# Side-chain changes in an antibody Fv designed against a MoaD/ThiS family protein

The target was a MoaD/ThiS family protein from Methanomicrobiales.

Target sequence: MPERNKRGNNVIKIRIRAFARFREIFGEETELSVPDGTTLAGALAEFAARSPEGRGALYEPGGALHRYVVLMKNGARIGHASAGADVLREGDELVVYPPVAGG

Starting Fv, with heavy (H:) and light (L:) chains each numbered sequentially: VH: EVQLVESGGGLVQPGGSLRLSCAASGFTFSSYDMNWVRQAPGKGLEWVSYISSSSRYIYYADSVKGRFTISRDNAKNSLYLQMNSLRAEDTAVYYCARLYPFKRGGILFGYFDYWGQGTLVTVSS VL: DIVMTQSPLSLPVTPGEPASISCRSSQSLLYIAGYNLLDWYLQKPGQSPQLLIYLASKRASGVPDRFSGSGSGTDFTLKISRVEAEDVGVYYCMQLYNLFTFGQGTRLEIK

Here is the predicted structure of the unmutated complex.
């Protein structure tokens, strides 16, 4: 049976891995339980809220993701525009990192 | 009741300095990002500066960068703006404004929900 | 830098008549899931600004339903279906996609 949150809704478990300076802020790996139907963008918002520094690390003051944030899902890069429609499934692995400098 | 009260405005000569304060009450100040917004007499609104709840993230409008410093003291529920090297074009009413965070469709957003009454800064010879 | 341009800058209106205010952004404000990062604020005479509309089309708490916002991308409109005397003031759009930028303001007056 799928797990349920406090309101009896089904939940899924996902993993979020953070690299570079994001690892220092969020830790290397986080397991997150989110409602079934949660999008990648929604999971990122929950993830950012776990740390006082988390929101500013990923988001502009007005709420937009910083343009430099790289998102991966199950090994594939996901564009910011797609993150709002990318519905997550049980066991999905997300990766967040800043772009590495060339060379 | 949420209240934001600015103080510290006054008359200052070009090249001078002034420190503005914004006293917050009626909410958990340490949980909110804060901003300064100014309005020159008879003119429109201009965003000046932002500080995150932890002071970790700070931004300035290009027109004030290098001259103004935003800070906060969460233990005193207070927001500050240190203004140095003042110019005539800095003459304005200065408002502090709270940035309210919310989610819609699982996505994070914000808007300015509370503003103080403003404090007038006049930069004149 | 994102430039916000409002028109008209001055808007005299007869009470009971509609009013329309345009706001144009130099860059698209369309964000994730179709949300536009554009707010409208009203500053009544002698008062501090107050939020009217957020996410281009959502009315803030306590704002009458005669106020509506529409538009997407670079072109946005605030409409007042029937202007009342209490609607006098200066209306500002504001982008919040990259920091914050206000339009120049539209002064609404009763003629």
């Amino acid at each position: 049976m799928p797990e349920r949150n406090k309101r009896g809704n089904n939940v899924i478990k996902i993993r979020i891995r953070a690299f570079a300076r994001f690892r220092e802020i969020f830790g290397e790996e986080t397991e997150l339980s989110v409602p079934d139907g949660t999008t990648l963008a929604g999971a990122l918002a929950e993830f950012a809220a776990r740390s006082p520094e988390g929101r500013g690390a990923l988001y502009e003051p007005g709420g937009a993701l910083h343009r430099y944030v790289v998102l991966m899902k199950n090994g594939a890069r996901i564009g910011h525009a797609s993150a709002g429609a990318d519905v997550l499934r049980e066991g999905d692995e997300l990766v967040v990192y800043p772009p590495v400098a060339g060379g | 009741e949420v209240q934001l009260v600015e103080s510290g405005g006054g008359l200052v000569q070009p090249g001078g300095s002034l420190r503005l304060s914004c006293a917050a009450s009626g909410f958990t100040f340490s949980s909110y990002d804060m901003n300064w917004v100014r309005q020159a007499p008879g003119k429109g609104l201009e965003w000046v500066s932002y500080i995150s709840s932890s002071s970790r993230y700070i931004y300035y409008a290009d027109s004030v960068k290098g001259r103004f410093t935003i800070s906060r003291d969460n233990a005193k529920n207070s927001l500050y703006l240190q203004m140095n090297s003042l110019r005539a074009e800095d003459t304005a009413v200065y408002y502090c404004a709270r940035l309210y965070p919310f989610k819609r469709g699982g996505i994070l957003f914000g808007y300015f929900d509370y503003w103080g009454q403003g404090t007038l800064v006049t930069v004149s010879s | 830098d994102i430039v916000m341009t409002q028109s008209p800058l001055s808007l005299p209106v007869t009470p009971g008549e509609p009013a329309s205010i345009s706001c144009r952004s130099s860059q698209s404000l369309l964000y994730i899931a179709g949300y536009n990062l554009l707010d409208w604020y009203l500053q009544k005479p002698g008062q501090s600004p107050q939020l009217l509309i957020y996410l281009a089309s959502k009315r803030a708490s306590g704002v009458p339903d005669r106020f509506s916002g529409s538009g997407s991308g670079t072109d946005f409109t605030l409409k007042i279906s029937r202007v009342e005397a209490e609607d006098v003031g200066v209306y500002y759009c504001m982008q919040l996609y990259n920091l914050f930028t206000f339009g120049q303001g539209t002064r609404l007056e009763i003629k």

All structures were computer models, and all effects on binding were predicted from them rather than measured.

## Step 1: H:P101E and L:I32V

Predicted binding under H:P101E and L:I32V was severely impaired. In the parent, H:Pro101 grazed target Arg55, while L:Ile32 rested against target Ala41, His80 and Gly84. The variant could not be placed reliably on the target, so no new contacts were available to explain the decline. The starting design remained the parent.

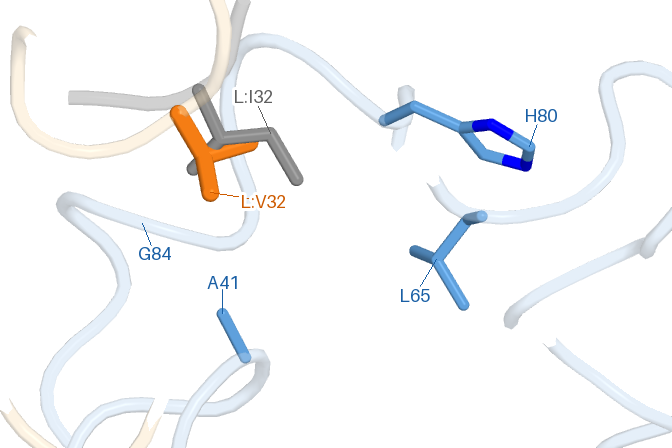
L:I32V is shown with the old side chain in gray, the new one in orange, and target Ala41, Leu65, His80 and Gly84 in blue. Here and below, any dashes link polar atoms that lie close in one sampled model; the discussion ignores those that don't recur across predictions.

## Step 2: H:Y100K and L:N98R

The changes H:Y100K and L:N98R gave a predicted improvement in binding. L:Asn98 in CDR-L3 had only brushed target Glu60. The longer, positive arginine formed a salt bridge with it, despite lying near the like charge of target Arg67. Neither residue at H:100 held a steady target contact, but H:Gly110 gained a backbone-to-backbone hydrogen bond with target Gly62. These new polar contacts plausibly supplied the gain, and both changes were carried forward.

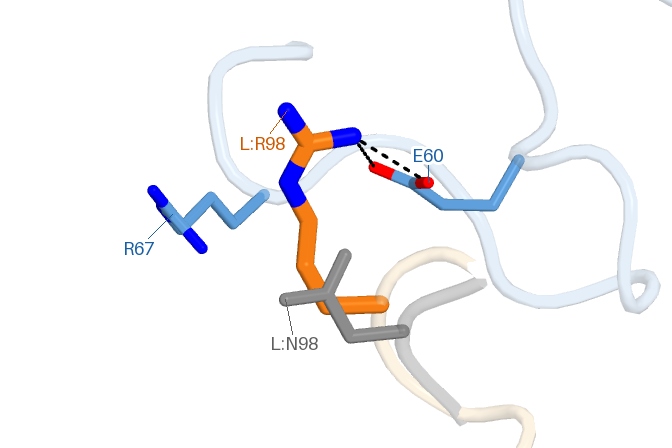
L:N98R is shown with target Glu60 and Arg67.

## Step 3: H:L108Y and H:F109L

The modelled affinity of the H:L108Y and H:F109L variant came out ahead of the parent's. In CDR-H3, H:Leu108 had lain against target Tyr59, whereas the new tyrosine settled on the helical target residue Ala45. H:Leu109 fitted against target Gly63, which the phenylalanine had only skimmed, and H:Ile107 gained contact with target Ala41. The loop appeared to sit better over these small residues, which allow close approach. Both changes were kept.

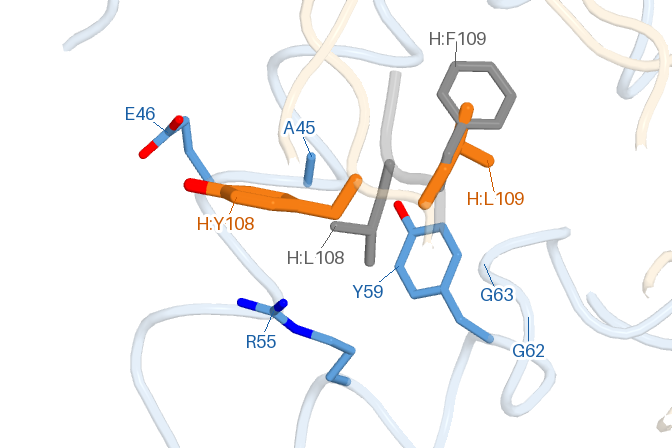
H:L108Y and H:F109L are shown with target Ala45, Glu46, Arg55, Tyr59, Gly62 and Gly63.

## Step 4: L:Y97L and L:F100S

Computed binding under L:Y97L and L:F100S was impaired. L:Tyr97 had covered target Ala64, and L:Phe100 target Pro61 and Gly62. Leucine made only marginal contacts, serine made no lasting one, and L:Leu37 also left target Ala64. New hydrogen bonds, from L:Gln27 to target Arg67 and from L:Arg98 to the target Leu65 backbone, apparently did not make up for the lost aromatic packing. The parent was retained.

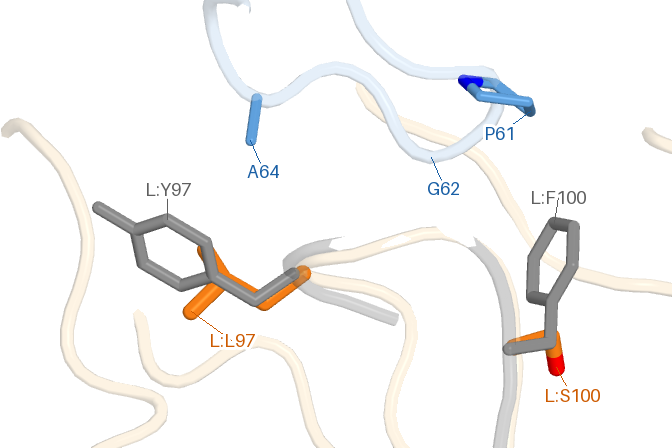
L:Y97L and L:F100S are shown with target Pro61, Gly62 and Ala64.

## Step 5: H:K103E and L:L37F

Introducing H:K103E and L:L37F led to a decline in predicted binding. The charge reversal removed the salt bridge from H:Lys103 to target Glu46. L:Phe37 extended the leucine's contact with target Ala64 to Gly62 and Gly63, but H:Ile107 and H:Leu109 lost their hold on target Ala41 and Gly63. The losses along CDR-H3 probably outweighed the wider light-chain contact, and neither change was kept.

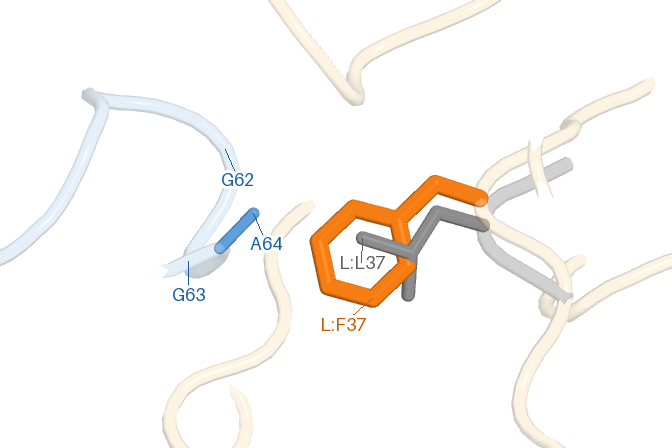
L:L37F is shown with target Gly62, Gly63 and Ala64.

## Step 6: H:G106K and L:L96Y

With H:G106K and L:L96Y, expected affinity fell far behind the parent's. H:Gly106 had lightly touched target Gly42 and Ala45. The lysine lay against Gly42 and paired with target Glu46, but H:Lys103 lost its own bridge to that residue. L:Tyr96 met target Gly62 as leucine had, while H:Leu99 came off target Pro61 and H:Ile107 off target Ala41. Added bulk or lost glycine flexibility may have displaced CDR-H3. Both changes were discarded.

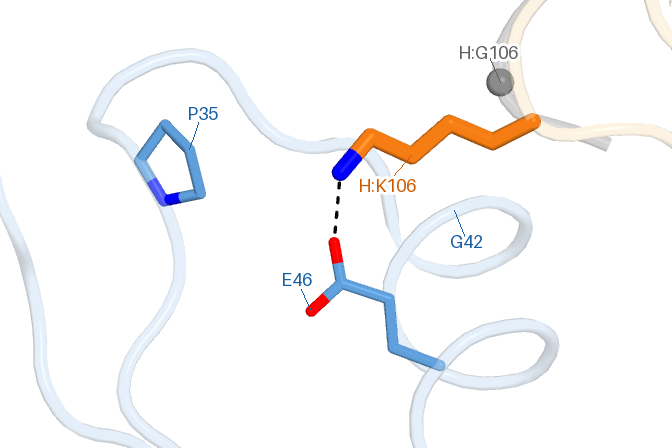
H:G106K is shown with target Pro35, Gly42 and Glu46.

## Step 7: H:R56K and L:I32N

Modelled binding under H:R56K and L:I32N was weakened. H:Lys56 stayed against target Glu53 but lacked the salt bridge that arginine made in this parent, despite having the same charge. L:Asn32 touched target Ala41 and Gly84, where isoleucine had touched Ala41 and His80. The backbone bond from H:Gly110 to target Gly62 also disappeared. Either change could have been responsible, and the parent stood.

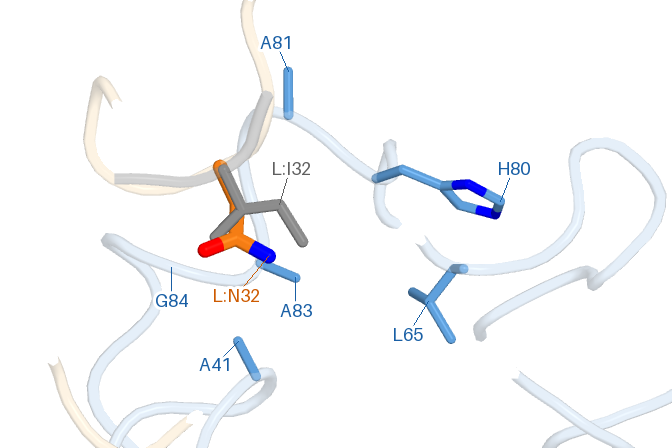
L:I32N is shown with target Ala41, Leu65, His80, Ala81, Ala83 and Gly84.

## Step 8: H:Y57F and L:I32N

Pairing H:Y57F with L:I32N produced a decline in computed binding. H:Phe57 preserved the ring contacts with target Glu53, Gly56 and Ala57, but without the hydroxyl it lost the hydrogen bonds to the Glu53 and Ala57 backbone. L:Asn32 now bonded to the backbone of target His80 and Gly84. That seemed insufficient compensation, since the links from H:Lys103 to target Glu46 and from H:Gly110 to target Gly62 also broke. Neither change was adopted.

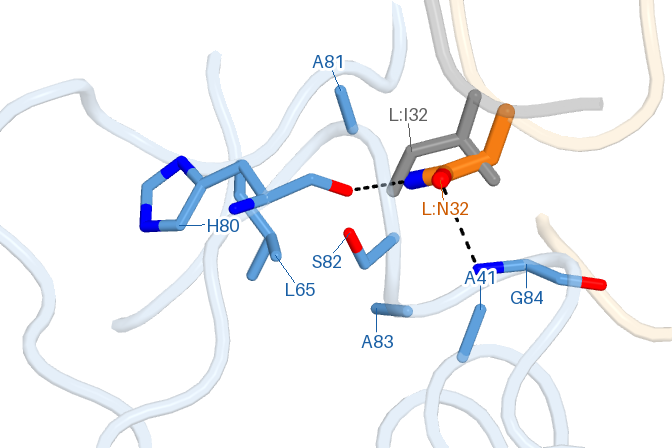
L:I32N is shown with target Ala41, Leu65 and the stretch from His80 to Gly84.

## Step 9: H:Y57F and H:Y108E

The predicted affinity of the H:Y57F and H:Y108E variant came out behind the parent's. H:Phe57 again kept the packing and gave up the hydrogen bonds. H:Glu108 left target Ala45 for Arg55, forming a salt bridge and a backbone hydrogen bond, while H:Lys103 and H:Ile107 released target Glu46 and Ala41. Engaging Arg55 may have drawn CDR-H3 away from the helix bearing those residues. The parent was kept.

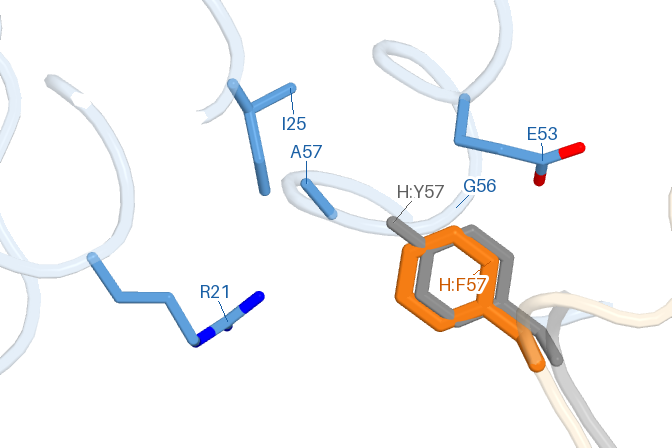
H:Y57F is shown with target Arg21, Ile25, Glu53, Gly56 and Ala57.

## Step 10: H:Y108S and L:L99H

Expected binding under H:Y108S and L:L99H was greatly impaired. H:Ser108 exchanged the ring's contact with target Ala45 for a backbone hydrogen bond to target Arg55. L:Leu99 had leaned on target Pro61 and bonded through its backbone to target Glu60, whereas histidine merely grazed Glu60. H:Leu99 lost Pro61 as well. Removing nonpolar cover from two patches was the likely cost, and both changes were dropped.

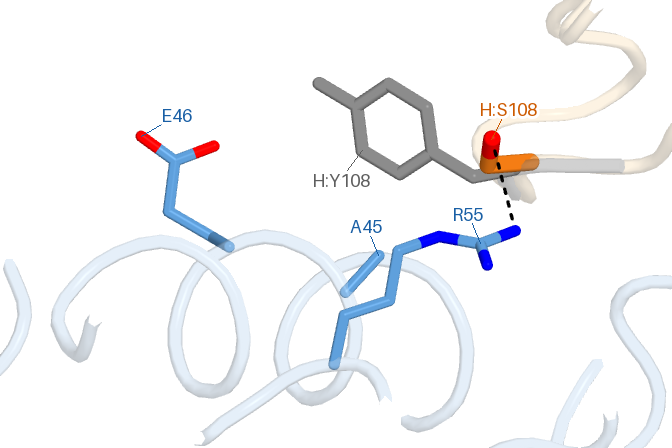
H:Y108S is shown with target Ala45, Glu46 and Arg55.

## Step 11: H:Y57L and H:K103F

The changes H:Y57L and H:K103F brought a large decline in modelled binding. H:Leu57 reached only target Gly56, losing the tyrosine's packing and hydrogen bonds at Glu53 and Ala57. The uncharged H:Phe103 gave up the bridge to target Glu46 and found no steady partner. H:Ile107 also left target Ala41, and L:Ile32 left target His80. Hydrophobic side chains appeared to be poor substitutes for these polar anchors, and neither was retained.

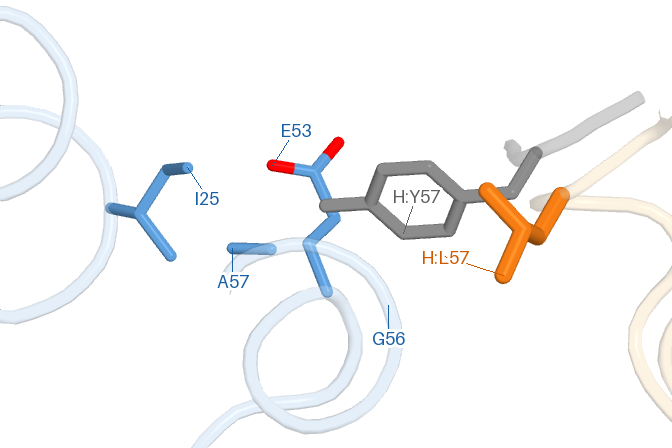
H:Y57L is shown with target Ile25, Glu53, Gly56 and Ala57.

## Step 12: H:G110A and L:A33F

With H:G110A and L:A33F, computed affinity came out ahead of the parent's. H:Ala110 kept the backbone hydrogen bond with target Gly62 and, with its added methyl group, also packed against it. L:Ala33 had made no steady contact, but phenylalanine reached target Ala41 and Gly84, although neighboring L:Ile32 lost target His80. Both changes added nonpolar contact without breaking a polar one, which may explain the gain. The variant became the parent.

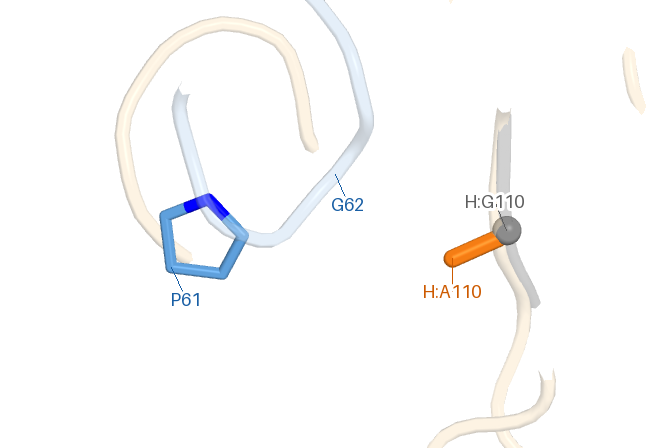
H:G110A is shown with target Pro61 and Gly62.

## Step 13: H:Y108W and L:R98D

Predicted binding under H:Y108W and L:R98D was sharply reduced. The larger H:Trp108 lay on target Arg55 instead of Ala45. In this parent, L:Arg98 sat near target Arg67 and no longer showed its bridge to target Glu60, but aspartate put a negative charge beside that glutamate. L:Leu99 lost its backbone bond to Glu60, and H:Leu109 came off target Gly63. Repulsion and a shifted CDR-H3 could both have contributed, and the pair was rejected.

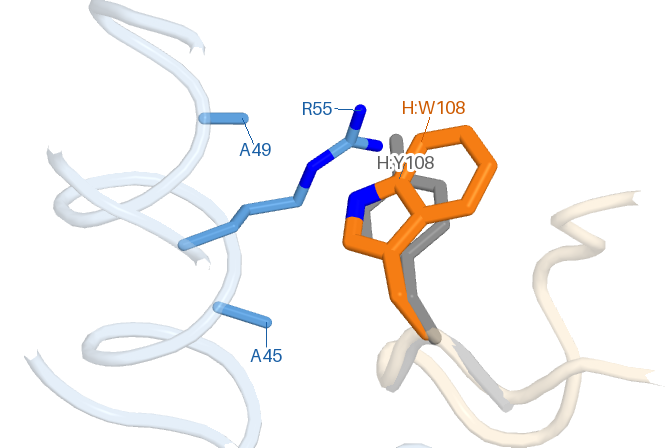
H:Y108W is shown with target Ala45, Ala49 and Arg55.

## Step 14: H:D33V and L:Y97F

Making H:D33V and L:Y97F resulted in a steep decline in expected binding. H:Asp33 in CDR-H1 had formed a salt bridge with target Arg55, which valine could not replace. L:Phe97 only skimmed target Glu60 and Ala64, where tyrosine had sat against Ala64, and L:Leu37 lost that residue too. The missing charge pair and the looser packing were both plausible causes. The parent was unchanged.

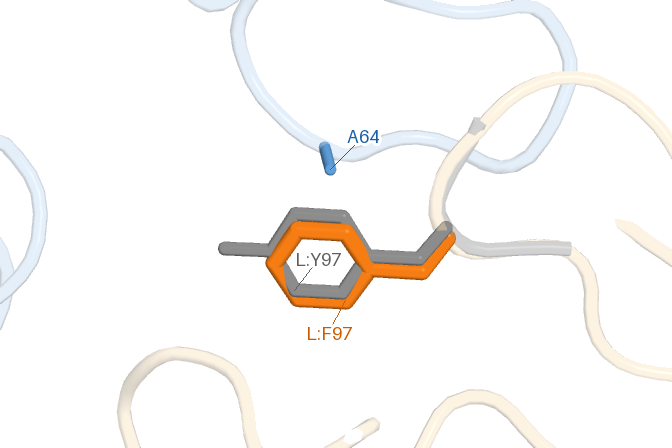
L:Y97F is shown with target Ala64.

## Step 15: H:S52I and H:I107K

The modelled affinity of the H:S52I and H:I107K variant trailed the parent's. Unlike the serine, H:Ile52 reached target Pro52 and Arg55, and H:Ser54 gained contact with Pro52 and a hydrogen bond to target Glu53. However, H:Lys107 lost the isoleucine's grip on target Ala41, a nonpolar residue with little to offer a charge, and L:Tyr97 left target Ala64. These losses seemingly mattered more than the CDR-H2 gains, and neither change was kept.

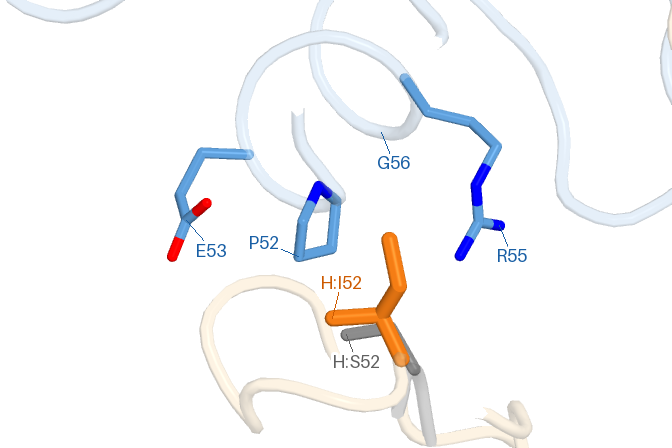
H:S52I is shown with target Pro52, Glu53, Arg55 and Gly56.

## Step 16: L:Y31W and L:R98S

Computed binding under L:Y31W and L:R98S was essentially preserved. L:Tyr31 had covered target Ala64 and bonded to the target Leu65 backbone. Tryptophan bonded to the target Gly63 backbone instead and spread over Ala64, Leu65 and His80. L:Ser98 scarcely reached target Glu60 but removed the like charge near target Arg67. L:Ile32 gained target Gly84, while H:Leu109 lost target Gly63. Gains and losses appeared to cancel, and the parent stayed.

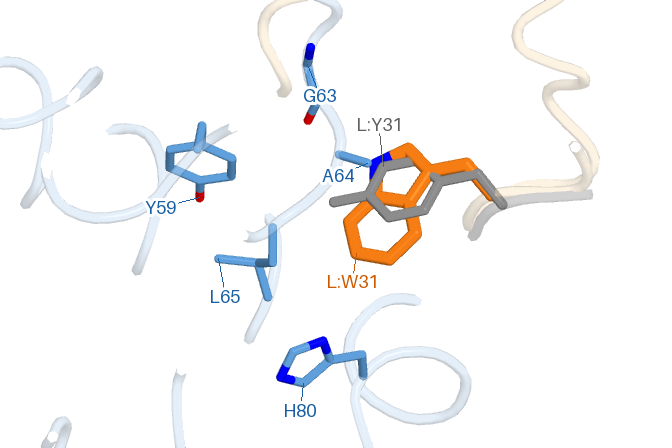
L:Y31W is shown with target Tyr59, Gly63, Ala64, Leu65 and His80.

## Step 17: L:L96V and L:L99K

The changes L:L96V and L:L99K made no appreciable difference to predicted binding. The shorter L:Val96 nearly lost target Gly62, and L:Lys99 gave up target Pro61 while keeping the backbone bond to target Glu60. L:Leu37 also left target Ala64. In possible compensation, L:Ile32 regained target His80, and L:Arg98 lay against Glu60 and bonded to the target Leu65 backbone. The changes were not carried forward.

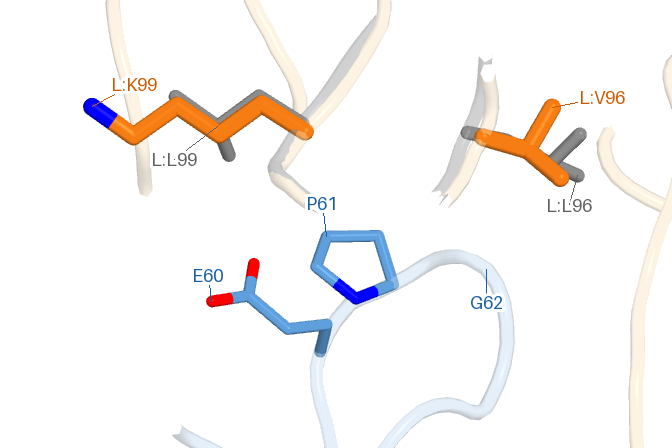
L:L99K and L:L96V are shown with target Glu60, Pro61 and Gly62.

## The resulting design

The best design was the one from step 12, carrying H:Y100K, H:L108Y, H:F109L, H:G110A, L:A33F and L:N98R. Its interface was modelled with confidence, and its predicted binding was far better than that of the starting Fv.

Final sequence: VH: EVQLVESGGGLVQPGGSLRLSCAASGFTFSSYDMNWVRQAPGKGLEWVSYISSSSRYIYYADSVKGRFTISRDNAKNSLYLQMNSLRAEDTAVYYCARLKPFKRGGIYLAYFDYWGQGTLVTVSS VL: DIVMTQSPLSLPVTPGEPASISCRSSQSLLYIFGYNLLDWYLQKPGQSPQLLIYLASKRASGVPDRFSGSGSGTDFTLKISRVEAEDVGVYYCMQLYRLFTFGQGTRLEIK

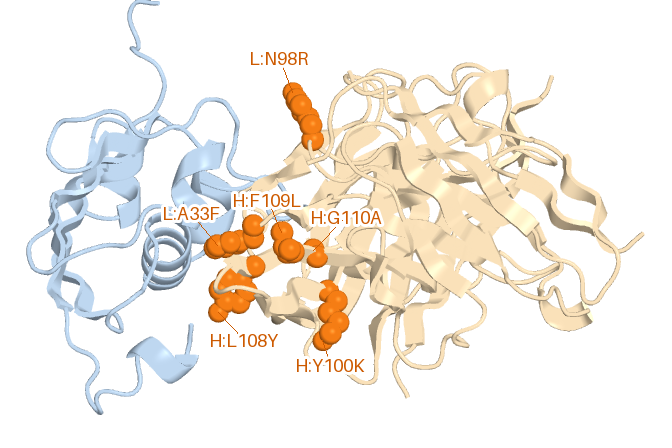
The whole final complex is shown with the target in pale blue, the binder in pale orange, and side chains that differ from the start as orange spheres.

## What the predictions favor against this target

Because changes came in pairs, preferences at single positions remain inferences. The predictions favored close nonpolar cover of the target loop from Pro61 to Ala64. H:Tyr50, H:Tyr59, H:Leu99, L:Leu99 and L:Phe100 surrounded Pro61, while H:Ala110 and L:Leu96 met Gly62, and H:Leu109 met Gly63. L:Tyr31, L:Leu37 and L:Tyr97 covered Ala64. Hydrophobic or aromatic side chains also suited the helical patch of target Ala41, Ala45 and Gly84, as supplied by H:Ile107, H:Tyr108, L:Ile32 and L:Phe33.

The favored polar anchors were an acid at H:33 for target Arg55, a lysine at H:103 for target Glu46, and a tyrosine at H:57 whose hydroxyl reached the backbone of target Glu53 and Ala57. Backbone hydrogen bonds from H:Ala110 to target Gly62 and from L:Leu99 to target Glu60 complemented them. The light chain allowed some latitude, tolerating L:Trp31 with L:Ser98, and L:Val96 with L:Lys99.

The predictions disfavored variants that removed those anchors, placed an acid at L:98 or a lysine at H:107, shrank L:Ile32, replaced H:Tyr108, or stripped the rings from L:97 and L:100. Adding bulk at H:106 and L:96 together also fared badly. New salt bridges and hydrogen bonds did not improve predicted binding when established anchors or packing were lost along with them.